The target is a carboxypeptidase regulatory-like domain-containing protein from Eubacteriales, possibly just one domain of it.

Target sequence: MAYAVIKGLVRDTSRAPVREAVVILERLVPVYNEDLQEEDFSGVYLGHTLTNRYGEFCFPVSDRTSTYRIKVFDNGHGEGRLQ

The binder is an antibody Fv, starting as: VH: QVQLPESGPRLVKPSETLSLTCSVSGELVSGLLQFWTWIRQHPGKGLEWIGNIFQSGFIEYSPSLKTRLTISIDTSKNQFYLRLNSATAADTAVYYCARLSPREIYDGTYYFGMDVWGQGTTVTVSS VL: DIVMTQSPLSLPVTPGEPASISCRSSQSLLDSDGASLLDWYLQKPGQSPQLLIYLASNRFSGVPDRFSGSGSGTYFTLKISRVEAEDVGVYYCMQNVQLPPTFGQGTKVEIK

Computed backbone of the complex, before any changes:
Amino acid sequence: MAYAVIKGLVRDTSRAPVREAVVILERLVPVYNEDLQEEDFSGVYLGHTLTNRYGEFCFPVSDRTSTYRIKVFDNGHGEGRLQ
Amino acid sequence: QVQLPESGPRLVKPSETLSLTCSVSGELVSGLLQFWTWIRQHPGKGLEWIGNIFQSGFIEYSPSLKTRLTISIDTSKNQFYLRLNSATAADTAVYYCARLSPREIYDGTYYFGMDVWGQGTTVTVSS
Amino acid sequence: DIVMTQSPLSLPVTPGEPASISCRSSQSLLDSDGASLLDWYLQKPGQSPQLLIYLASNRFSGVPDRFSGSGSGTYFTLKISRVEAEDVGVYYCMQNVQLPPTFGQGTKVEIK
Repeated sequence: MAYAVIKGLVRDTSRAPVREAVVILERLVPVYNEDLQEEDFSGVYLGHTLTNRYGEFCFPVSDRTSTYRIKVFDNGHGEGRLQ
Repeated sequence: QVQLPESGPRLVKPSETLSLTCSVSGELVSGLLQFWTWIRQHPGKGLEWIGNIFQSGFIEYSPSLKTRLTISIDTSKNQFYLRLNSATAADTAVYYCARLSPREIYDGTYYFGMDVWGQGTTVTVSS
Repeated sequence: DIVMTQSPLSLPVTPGEPASISCRSSQSLLDSDGASLLDWYLQKPGQSPQLLIYLASNRFSGVPDRFSGSGSGTYFTLKISRVEAEDVGVYYCMQNVQLPPTFGQGTKVEIK
């Protein structure tokens, strides 16, 4: 099976890995904003994962033609989850 | 080196749940670029793909089995699992777990092949 | 689903002879970069399947040079230049271009 792999690292400002951060994968779908007469985006949720003890994450995607967005949320500060 | 023994009951009654465990040794199931897969081999038929699980919990199921199928992973035990509900005689097979390993085709695109297989376990669903 | 059709289904051989197995897909196995997403597996008697050839023509690590794969698109061939006794078993082709991945029916190679 052929996949494109979206991977990365999550670190804080001291460059320490951020463990169990929530990482969300979205597919961006273009939409036209008639009021602004410009192209914009709508994000379609595809899934989420948690970073490992090294701050690492991966998403395999089989649709290599789409544009994707990564959102990162750090659980450790008690704020709400991603919106 | 890497070994993937399958285990579970050899005999399952119709309508009950078929449950199997793949115990991974020589490698962590939580590896960053790791897919783990279940495959079965029917008597007198060929091989059939069941599903894949990525360590993050991302899962792909065979469409023909999807409504009855659960694949899961337990990183603390270094194991992944197959549950197939509502078993019938058609589920009688040898079940294999396998490692899907990446080969980079070009920048950022990977091909995954089943390069390590378990020894297989026979499950009979008796009618 | 992509249907994979192998021929022949049974192939008795004499040691030292060449052997050839074909695999045909109901749809193209080319990806967007021109690679053919087809693998060959061998299942020796009493063993699990083992990977022989990936991406139509690449020998997996440890596979002897007498094995070669060729083909593109919808028609593929596995060749054994000189069959040895250890080469007996069932050979399967498998497509990996779309879900679900699907296998051919198998070709049983045996010494006659």

The target's site comprises strand residues M1 to V5, K7, L46 to T49, N52 and E56 to P60, plus loop residues V61, S62 and R64. Numbering runs sequentially along each chain and follows no antibody scheme. Every structure and effect on binding here is a computational prediction, not a measurement. Each variant is made from, and compared with, the incumbent: the best design so far.

## Variant 1

Problem: Where does the variant with heavy-chain L33R and F54R land relative to the starting design?

Solution: Below it, in the prediction. Hydrophobic side chains in CDR-H1 and CDR-H2 become long, positively charged ones. Neither design has a dependable placement on the target, so contacts cannot explain the drop.

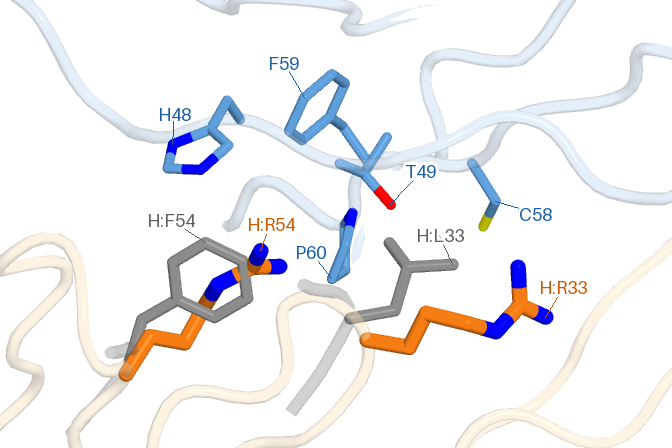
Heavy-chain L33R and F54R, with the old binder laid onto the new pose, old side chains gray, new ones orange, and target H48, T49, C58, F59 and P60 blue. The close-ups each come from a single predicted structure, whose polar contacts are dashed; the discussion ignores those that don't recur across predictions.

## Variant 2

Problem: Does heavy-chain E60T weaken or strengthen association with the target?

Solution: It is predicted to weaken it, and the start remains the incumbent. This CDR-H2 position loses its negative charge and some reach, but the modelled complexes are too uncertain to say which matters.

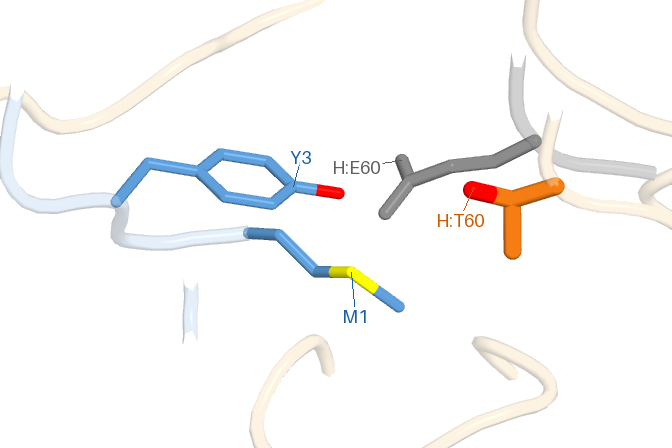
Heavy-chain E60T with target M1 and Y3.

## Variant 3

Problem: Consider heavy-chain L33F. Does it raise, lower or preserve binding?

Solution: It roughly preserves predicted binding, and a tie leaves the incumbent in place. Phenylalanine keeps this CDR-H1 position hydrophobic, which may be why it is tolerated, though there is no reliable pose to check.

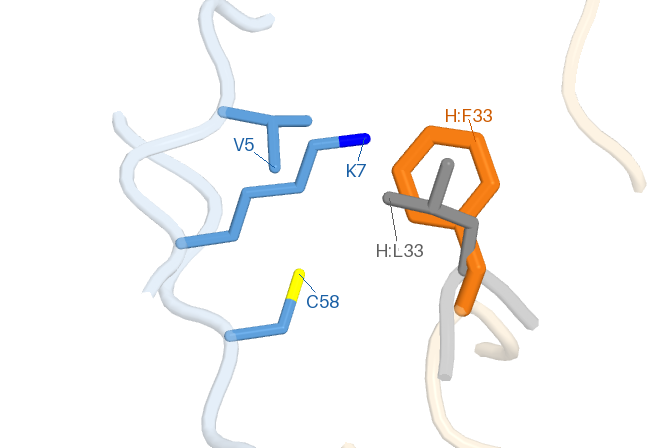
Heavy-chain L33F with target V5, K7 and C58.

## Variant 4

Problem: Where do heavy-chain I105L and T109E, both in CDR-H3, place the design against the incumbent?

Solution: On par, as computed, so neither is kept. Unlike the incumbent, this variant has a readable pose: heavy-chain L105 grazes target A2, and heavy-chain E109 lies against target R64 in a salt bridge. The charges are complementary, yet the edits together bring no evident gain.

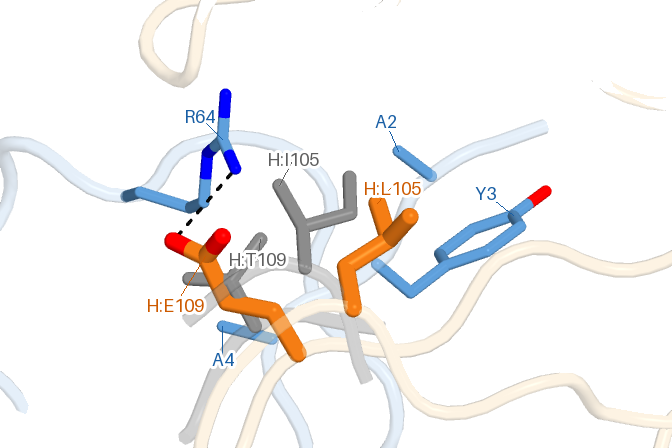
Heavy-chain I105L and T109E with target A2, Y3, A4 and R64.

## Variant 5

Problem: Do light-chain D31S, S32N and P101V weaken or strengthen the association?

Solution: They are predicted to do neither, and the incumbent stays. Light-chain S31 and N32 in CDR-L1 and V101 in CDR-L3 make no lasting contact with the target, which is consistent with a neutral result.

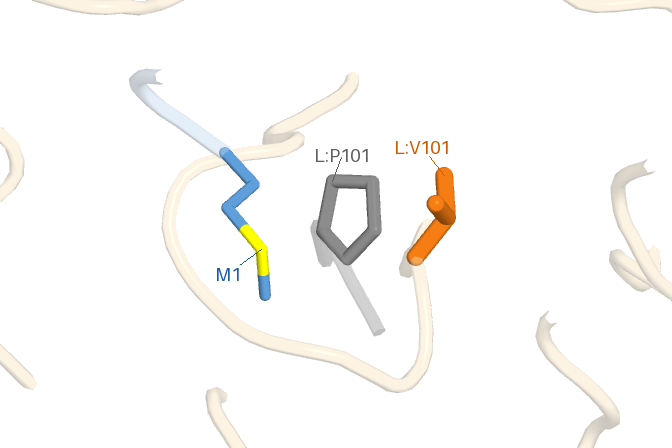
Light-chain P101V with target M1.

## Variant 6

Problem: Consider heavy-chain F35H, Y110N and F112D. Do they raise, lower or preserve binding?

Solution: They lower predicted binding and are discarded. Large aromatic side chains in CDR-H1 and CDR-H3 give way to smaller, more polar ones. Lost hydrophobic surface is a possible cause, but the pose is unresolved and no edit can be singled out.

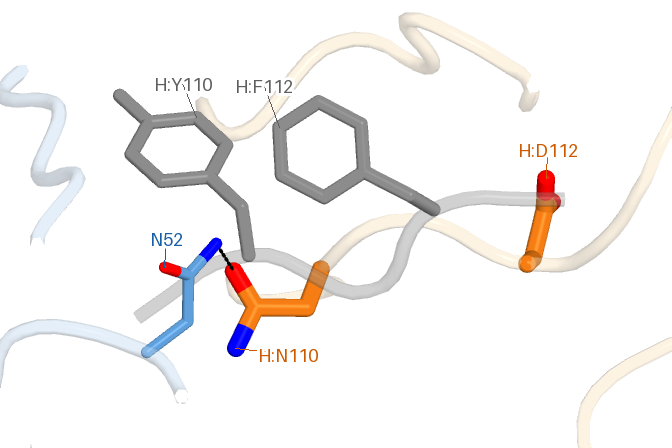
Heavy-chain Y110N and F112D with target N52, the old binder laid onto the new pose.

## Variant 7

Problem: Where does the variant with heavy-chain E60I and F112G and light-chain N96W land?

Solution: Below the incumbent in predicted binding. CDR-H2 loses a charge, CDR-H3 trades a ring for flexible glycine, and CDR-L3 gains bulk. No trustworthy contacts are available to separate these effects.

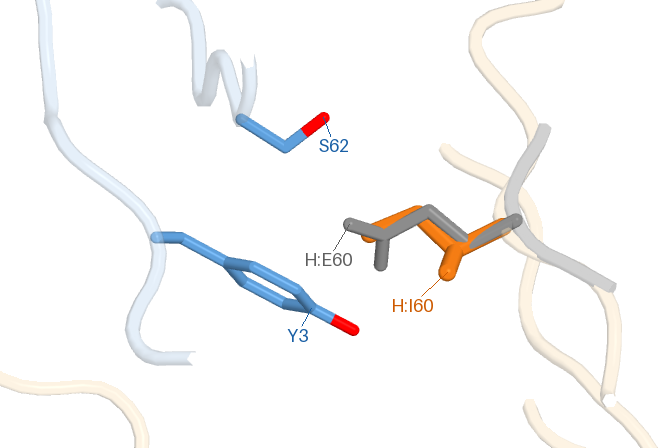
Heavy-chain E60I with target Y3 and S62, the old binder laid onto the new pose.

## Variant 8

Problem: Does heavy-chain F112S alone weaken or strengthen the association?

Solution: It weakens the modelled association, so phenylalanine stays. The pose is again uncertain. Still, the variants placing aspartate, glycine or serine here all fall behind, suggesting that this CDR-H3 position benefits from a large hydrophobic side chain.

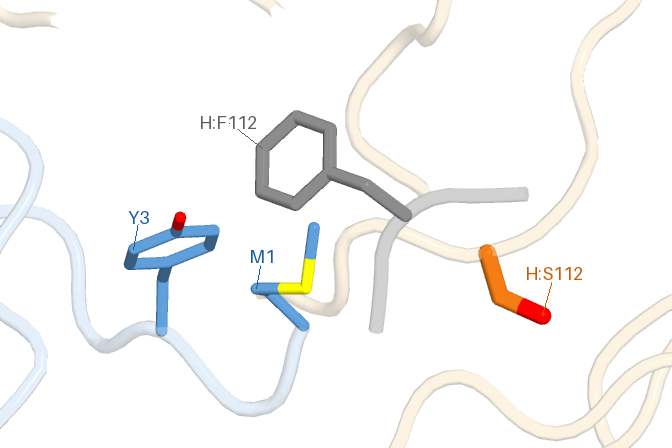
Heavy-chain F112S with target M1 and Y3.

## Variant 9

Problem: Consider heavy-chain F35N. Does it raise, lower or preserve binding?

Solution: It raises predicted binding, and this variant becomes the incumbent. The complex now has an interpretable pose, but the small, polar asparagine in CDR-H1 makes no consistent contact with the target. Its benefit may be indirect, perhaps through the way neighbouring loops settle.

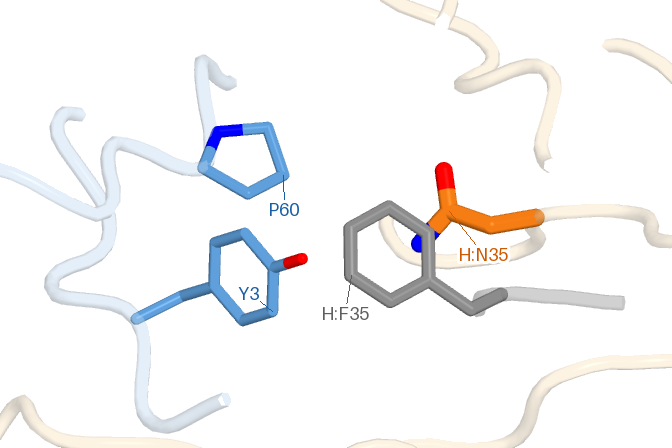
Heavy-chain F35N with target Y3 and P60.

## Variant 10

Problem: Where does heavy-chain G108D land relative to the new incumbent?

Solution: Level with it in the prediction, so glycine stays. Either residue at this CDR-H3 position forms a backbone-to-backbone hydrogen bond with target V5, and aspartate adds a salt bridge to target K7. The cost of shedding water from the charges may cancel their attraction.

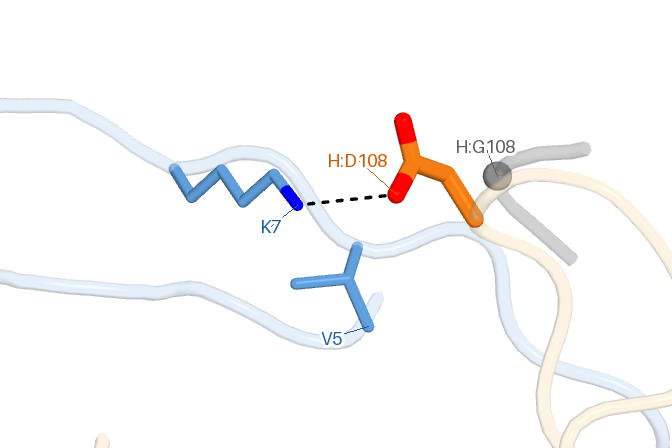
Heavy-chain G108D with target V5 and K7.

## Variant 11

Problem: Does heavy-chain T109E, now on its own, weaken or strengthen the association?

Solution: It is computed to weaken it and is dropped. The threonine rests against target R64, whereas with glutamate the binder can no longer be placed reliably. The salt bridge seen in variant 4, on a different background, is therefore a poor guide here.

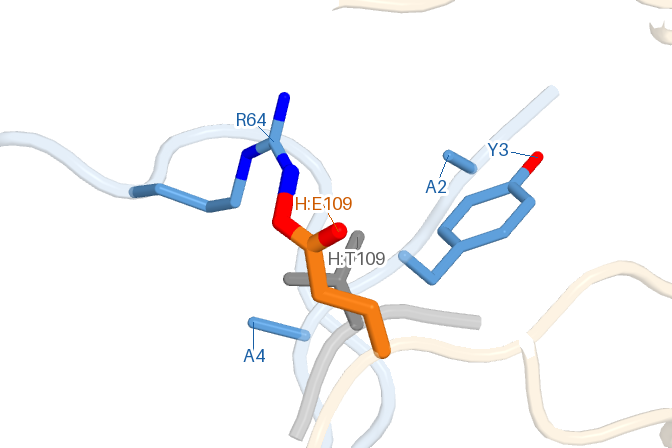
Heavy-chain T109E with target A2, Y3, A4 and R64.

## Variant 12

Problem: Consider heavy-chain L33R with light-chain L37M and N96L. Do they raise, lower or preserve binding?

Solution: They lower predicted binding, and none is kept. Heavy-chain L33 sits against target V5 and C58, while arginine finds no stable partner. In CDR-L1, light-chain L37 presses on target M1, but methionine only brushes target M1 and A2. Light-chain L96 keeps the backbone pairing with target M1 but loses asparagine's side-chain hydrogen bond to that backbone.

Elsewhere, heavy-chain F58 leaves target G47, and heavy-chain G108 loses its bond to target V5. A charge plausibly suits the nonpolar V5 and C58 patch of the target poorly, although heavy-chain L33R is not isolated here or in variant 1.

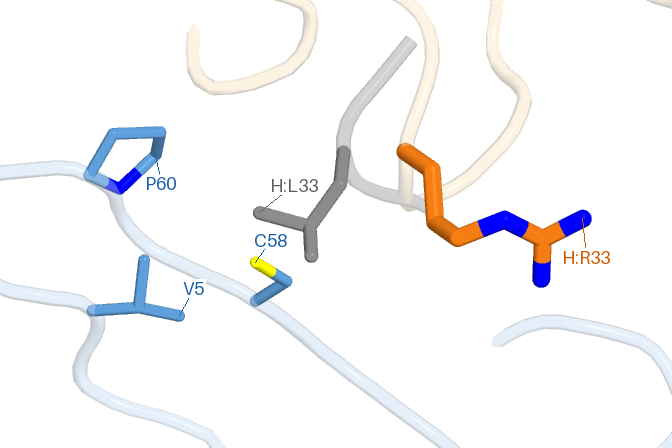
Heavy-chain L33R with target V5, C58 and P60.

## Variant 13

Problem: Where does the variant with heavy-chain S56T and light-chain N96S land?

Solution: Below the incumbent, as modelled, so it is set aside. In CDR-H2, threonine retains serine's contact with target F59 and adds a backbone-to-backbone hydrogen bond with target H48. Light-chain S96 preserves the hydrogen bonding to target M1. However, heavy-chain F58 loses its packing against target L25, G47 and F59, which may outweigh the new bond.

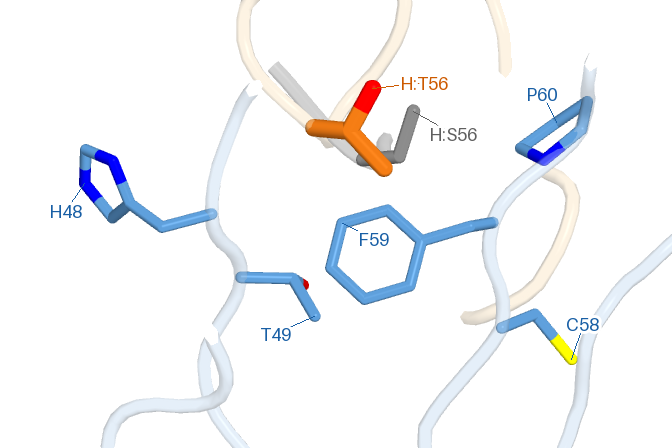
Heavy-chain S56T with target H48, T49, C58, F59 and P60.

## Variant 14

Problem: Does heavy-chain Y110V weaken or strengthen the association?

Solution: It greatly weakens the predicted association, and tyrosine stays. This CDR-H3 tyrosine pairs its backbone with that of target Y3 and lies against target V5. With valine, no dependable pose remains. Since valine could make the same backbone bond, the large ring probably helps hold the loop against the target strand.

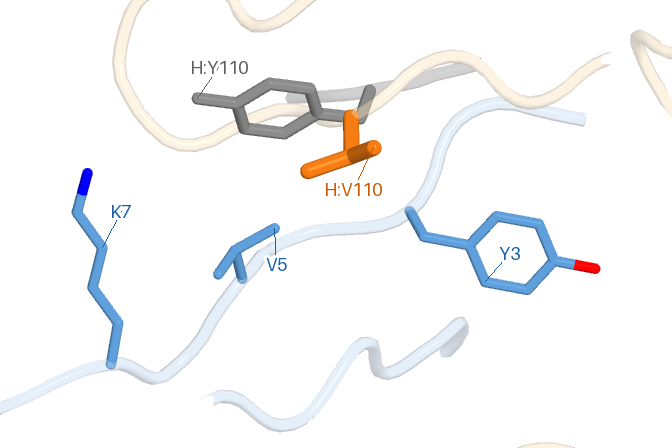
Heavy-chain Y110V with target Y3, V5 and K7.

## Variant 15

Problem: Consider heavy-chain S56T and T109Y with light-chain N96S. Do they raise, lower or preserve binding?

Solution: They raise predicted binding, and all three pass into the new incumbent. Where heavy-chain T109 meets only target R64, tyrosine also covers target A2 and Y3. Heavy-chain T56 again bonds to the backbone of target H48 and contacts target F59. Light-chain S96 gives up backbone pairing with target M1, but nestles against it and keeps a side-chain hydrogen bond.

Elsewhere, heavy-chain N52 reaches target M1, and target K7 gains a salt bridge from heavy-chain E104 and a hydrogen bond from heavy-chain Y110. Heavy-chain Q55, F58 and F112 lose contacts with target C58, F59 and P60, respectively.

Only T109Y distinguishes this design from variant 13, so it earns the credit in this combination. A broad ring seems to fit this mixed surface better than short threonine or charged glutamate.

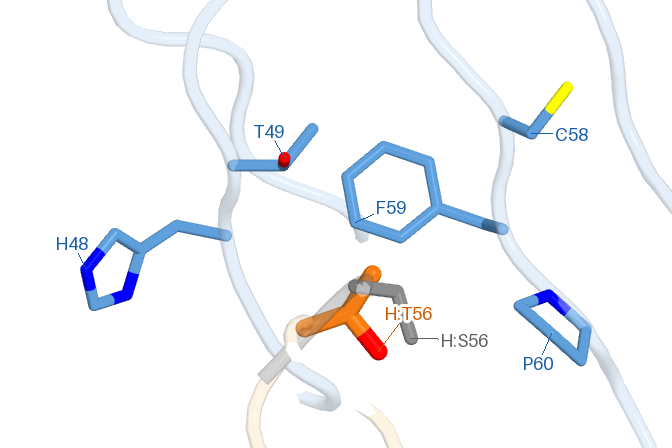
Heavy-chain S56T with target H48, T49, C58, F59 and P60.

## Variant 16

Problem: Where does the variant with heavy-chain L32W and N35F land relative to the incumbent?

Solution: Above it in predicted binding, and both CDR-H1 edits are kept. Tryptophan retains leucine's contacts with target E56, F57 and C58 and extends to target K7. Heavy-chain N35 only skims target Y3, whereas the restored phenylalanine fits against target Y3 and P60.

Heavy-chain F54 also gains packing with target C58, as does heavy-chain T56 with target H48 and T49. The heavy-chain E104 salt bridge, the bond from heavy-chain G108 to target V5, and the contact of light-chain L37 with target A2 disappear.

Broader aromatic packing may outweigh those losses, but neither edit is isolated. Removing this same phenylalanine helps in variant 9, so either its value depends on its surroundings or tryptophan compensates for it.

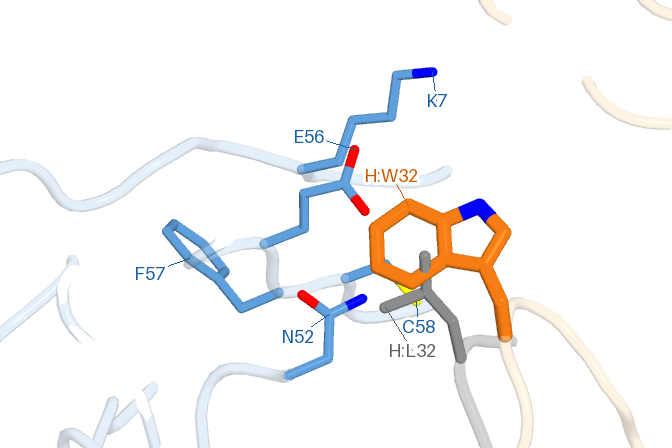
Heavy-chain L32W with target K7, N52, E56, F57 and C58.

## What the predictions favor

Variant 16 is the best design overall, with far better predicted binding than the start and a moderately confident interface. It carries heavy-chain L32W, S56T and T109Y and light-chain N96S.

Final sequence: VH: QVQLPESGPRLVKPSETLSLTCSVSGELVSGWLQFWTWIRQHPGKGLEWIGNIFQTGFIEYSPSLKTRLTISIDTSKNQFYLRLNSATAADTAVYYCARLSPREIYDGYYYFGMDVWGQGTTVTVSS VL: DIVMTQSPLSLPVTPGEPASISCRSSQSLLDSDGASLLDWYLQKPGQSPQLLIYLASNRFSGVPDRFSGSGSGTYFTLKISRVEAEDVGVYYCMQSVQLPPTFGQGTKVEIK

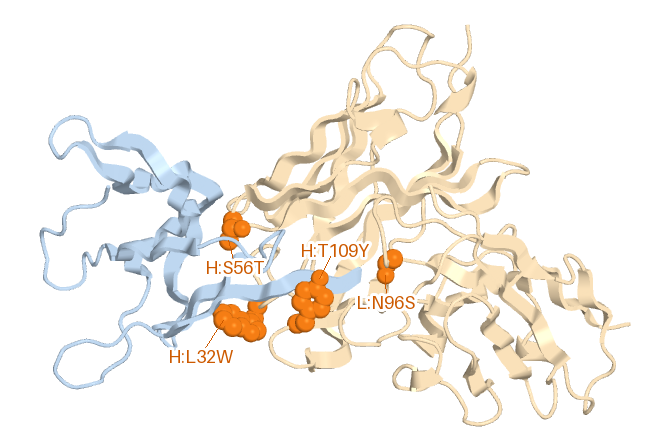
The whole final complex, target pale blue and binder pale orange, with side chains that differ from the start as orange spheres.

The predictions favor an aromatic CDR-H3 along the target's N-terminal strand. Heavy-chain Y109 covers target A2 to A4 and R64, while heavy-chain Y110 and F112 pair with the backbones of target Y3 and M1. Target M1 also meets heavy-chain W49 and L100 and light-chain P101, with light-chain S96 supplying a small hydrogen-bonding side chain.

Around target V5, C58 and P60, they favor hydrophobic bulk, provided by heavy-chain W32, L33, F54 and F58. Heavy-chain F35 joins in, though its own worth is unsettled. Polar residues fit where they have partners: heavy-chain N52 and E60 with target Y3, and heavy-chain Q55 and T56 with target T49 and H48.

The predictions argue against shrinking heavy-chain Y110 or F112, replacing heavy-chain E60 and, less certainly, putting arginine on the hydrophobic patch. Variants adding acids near target K7 or R64 bring no computed gain, whereas the favored design lays aromatic rings against both.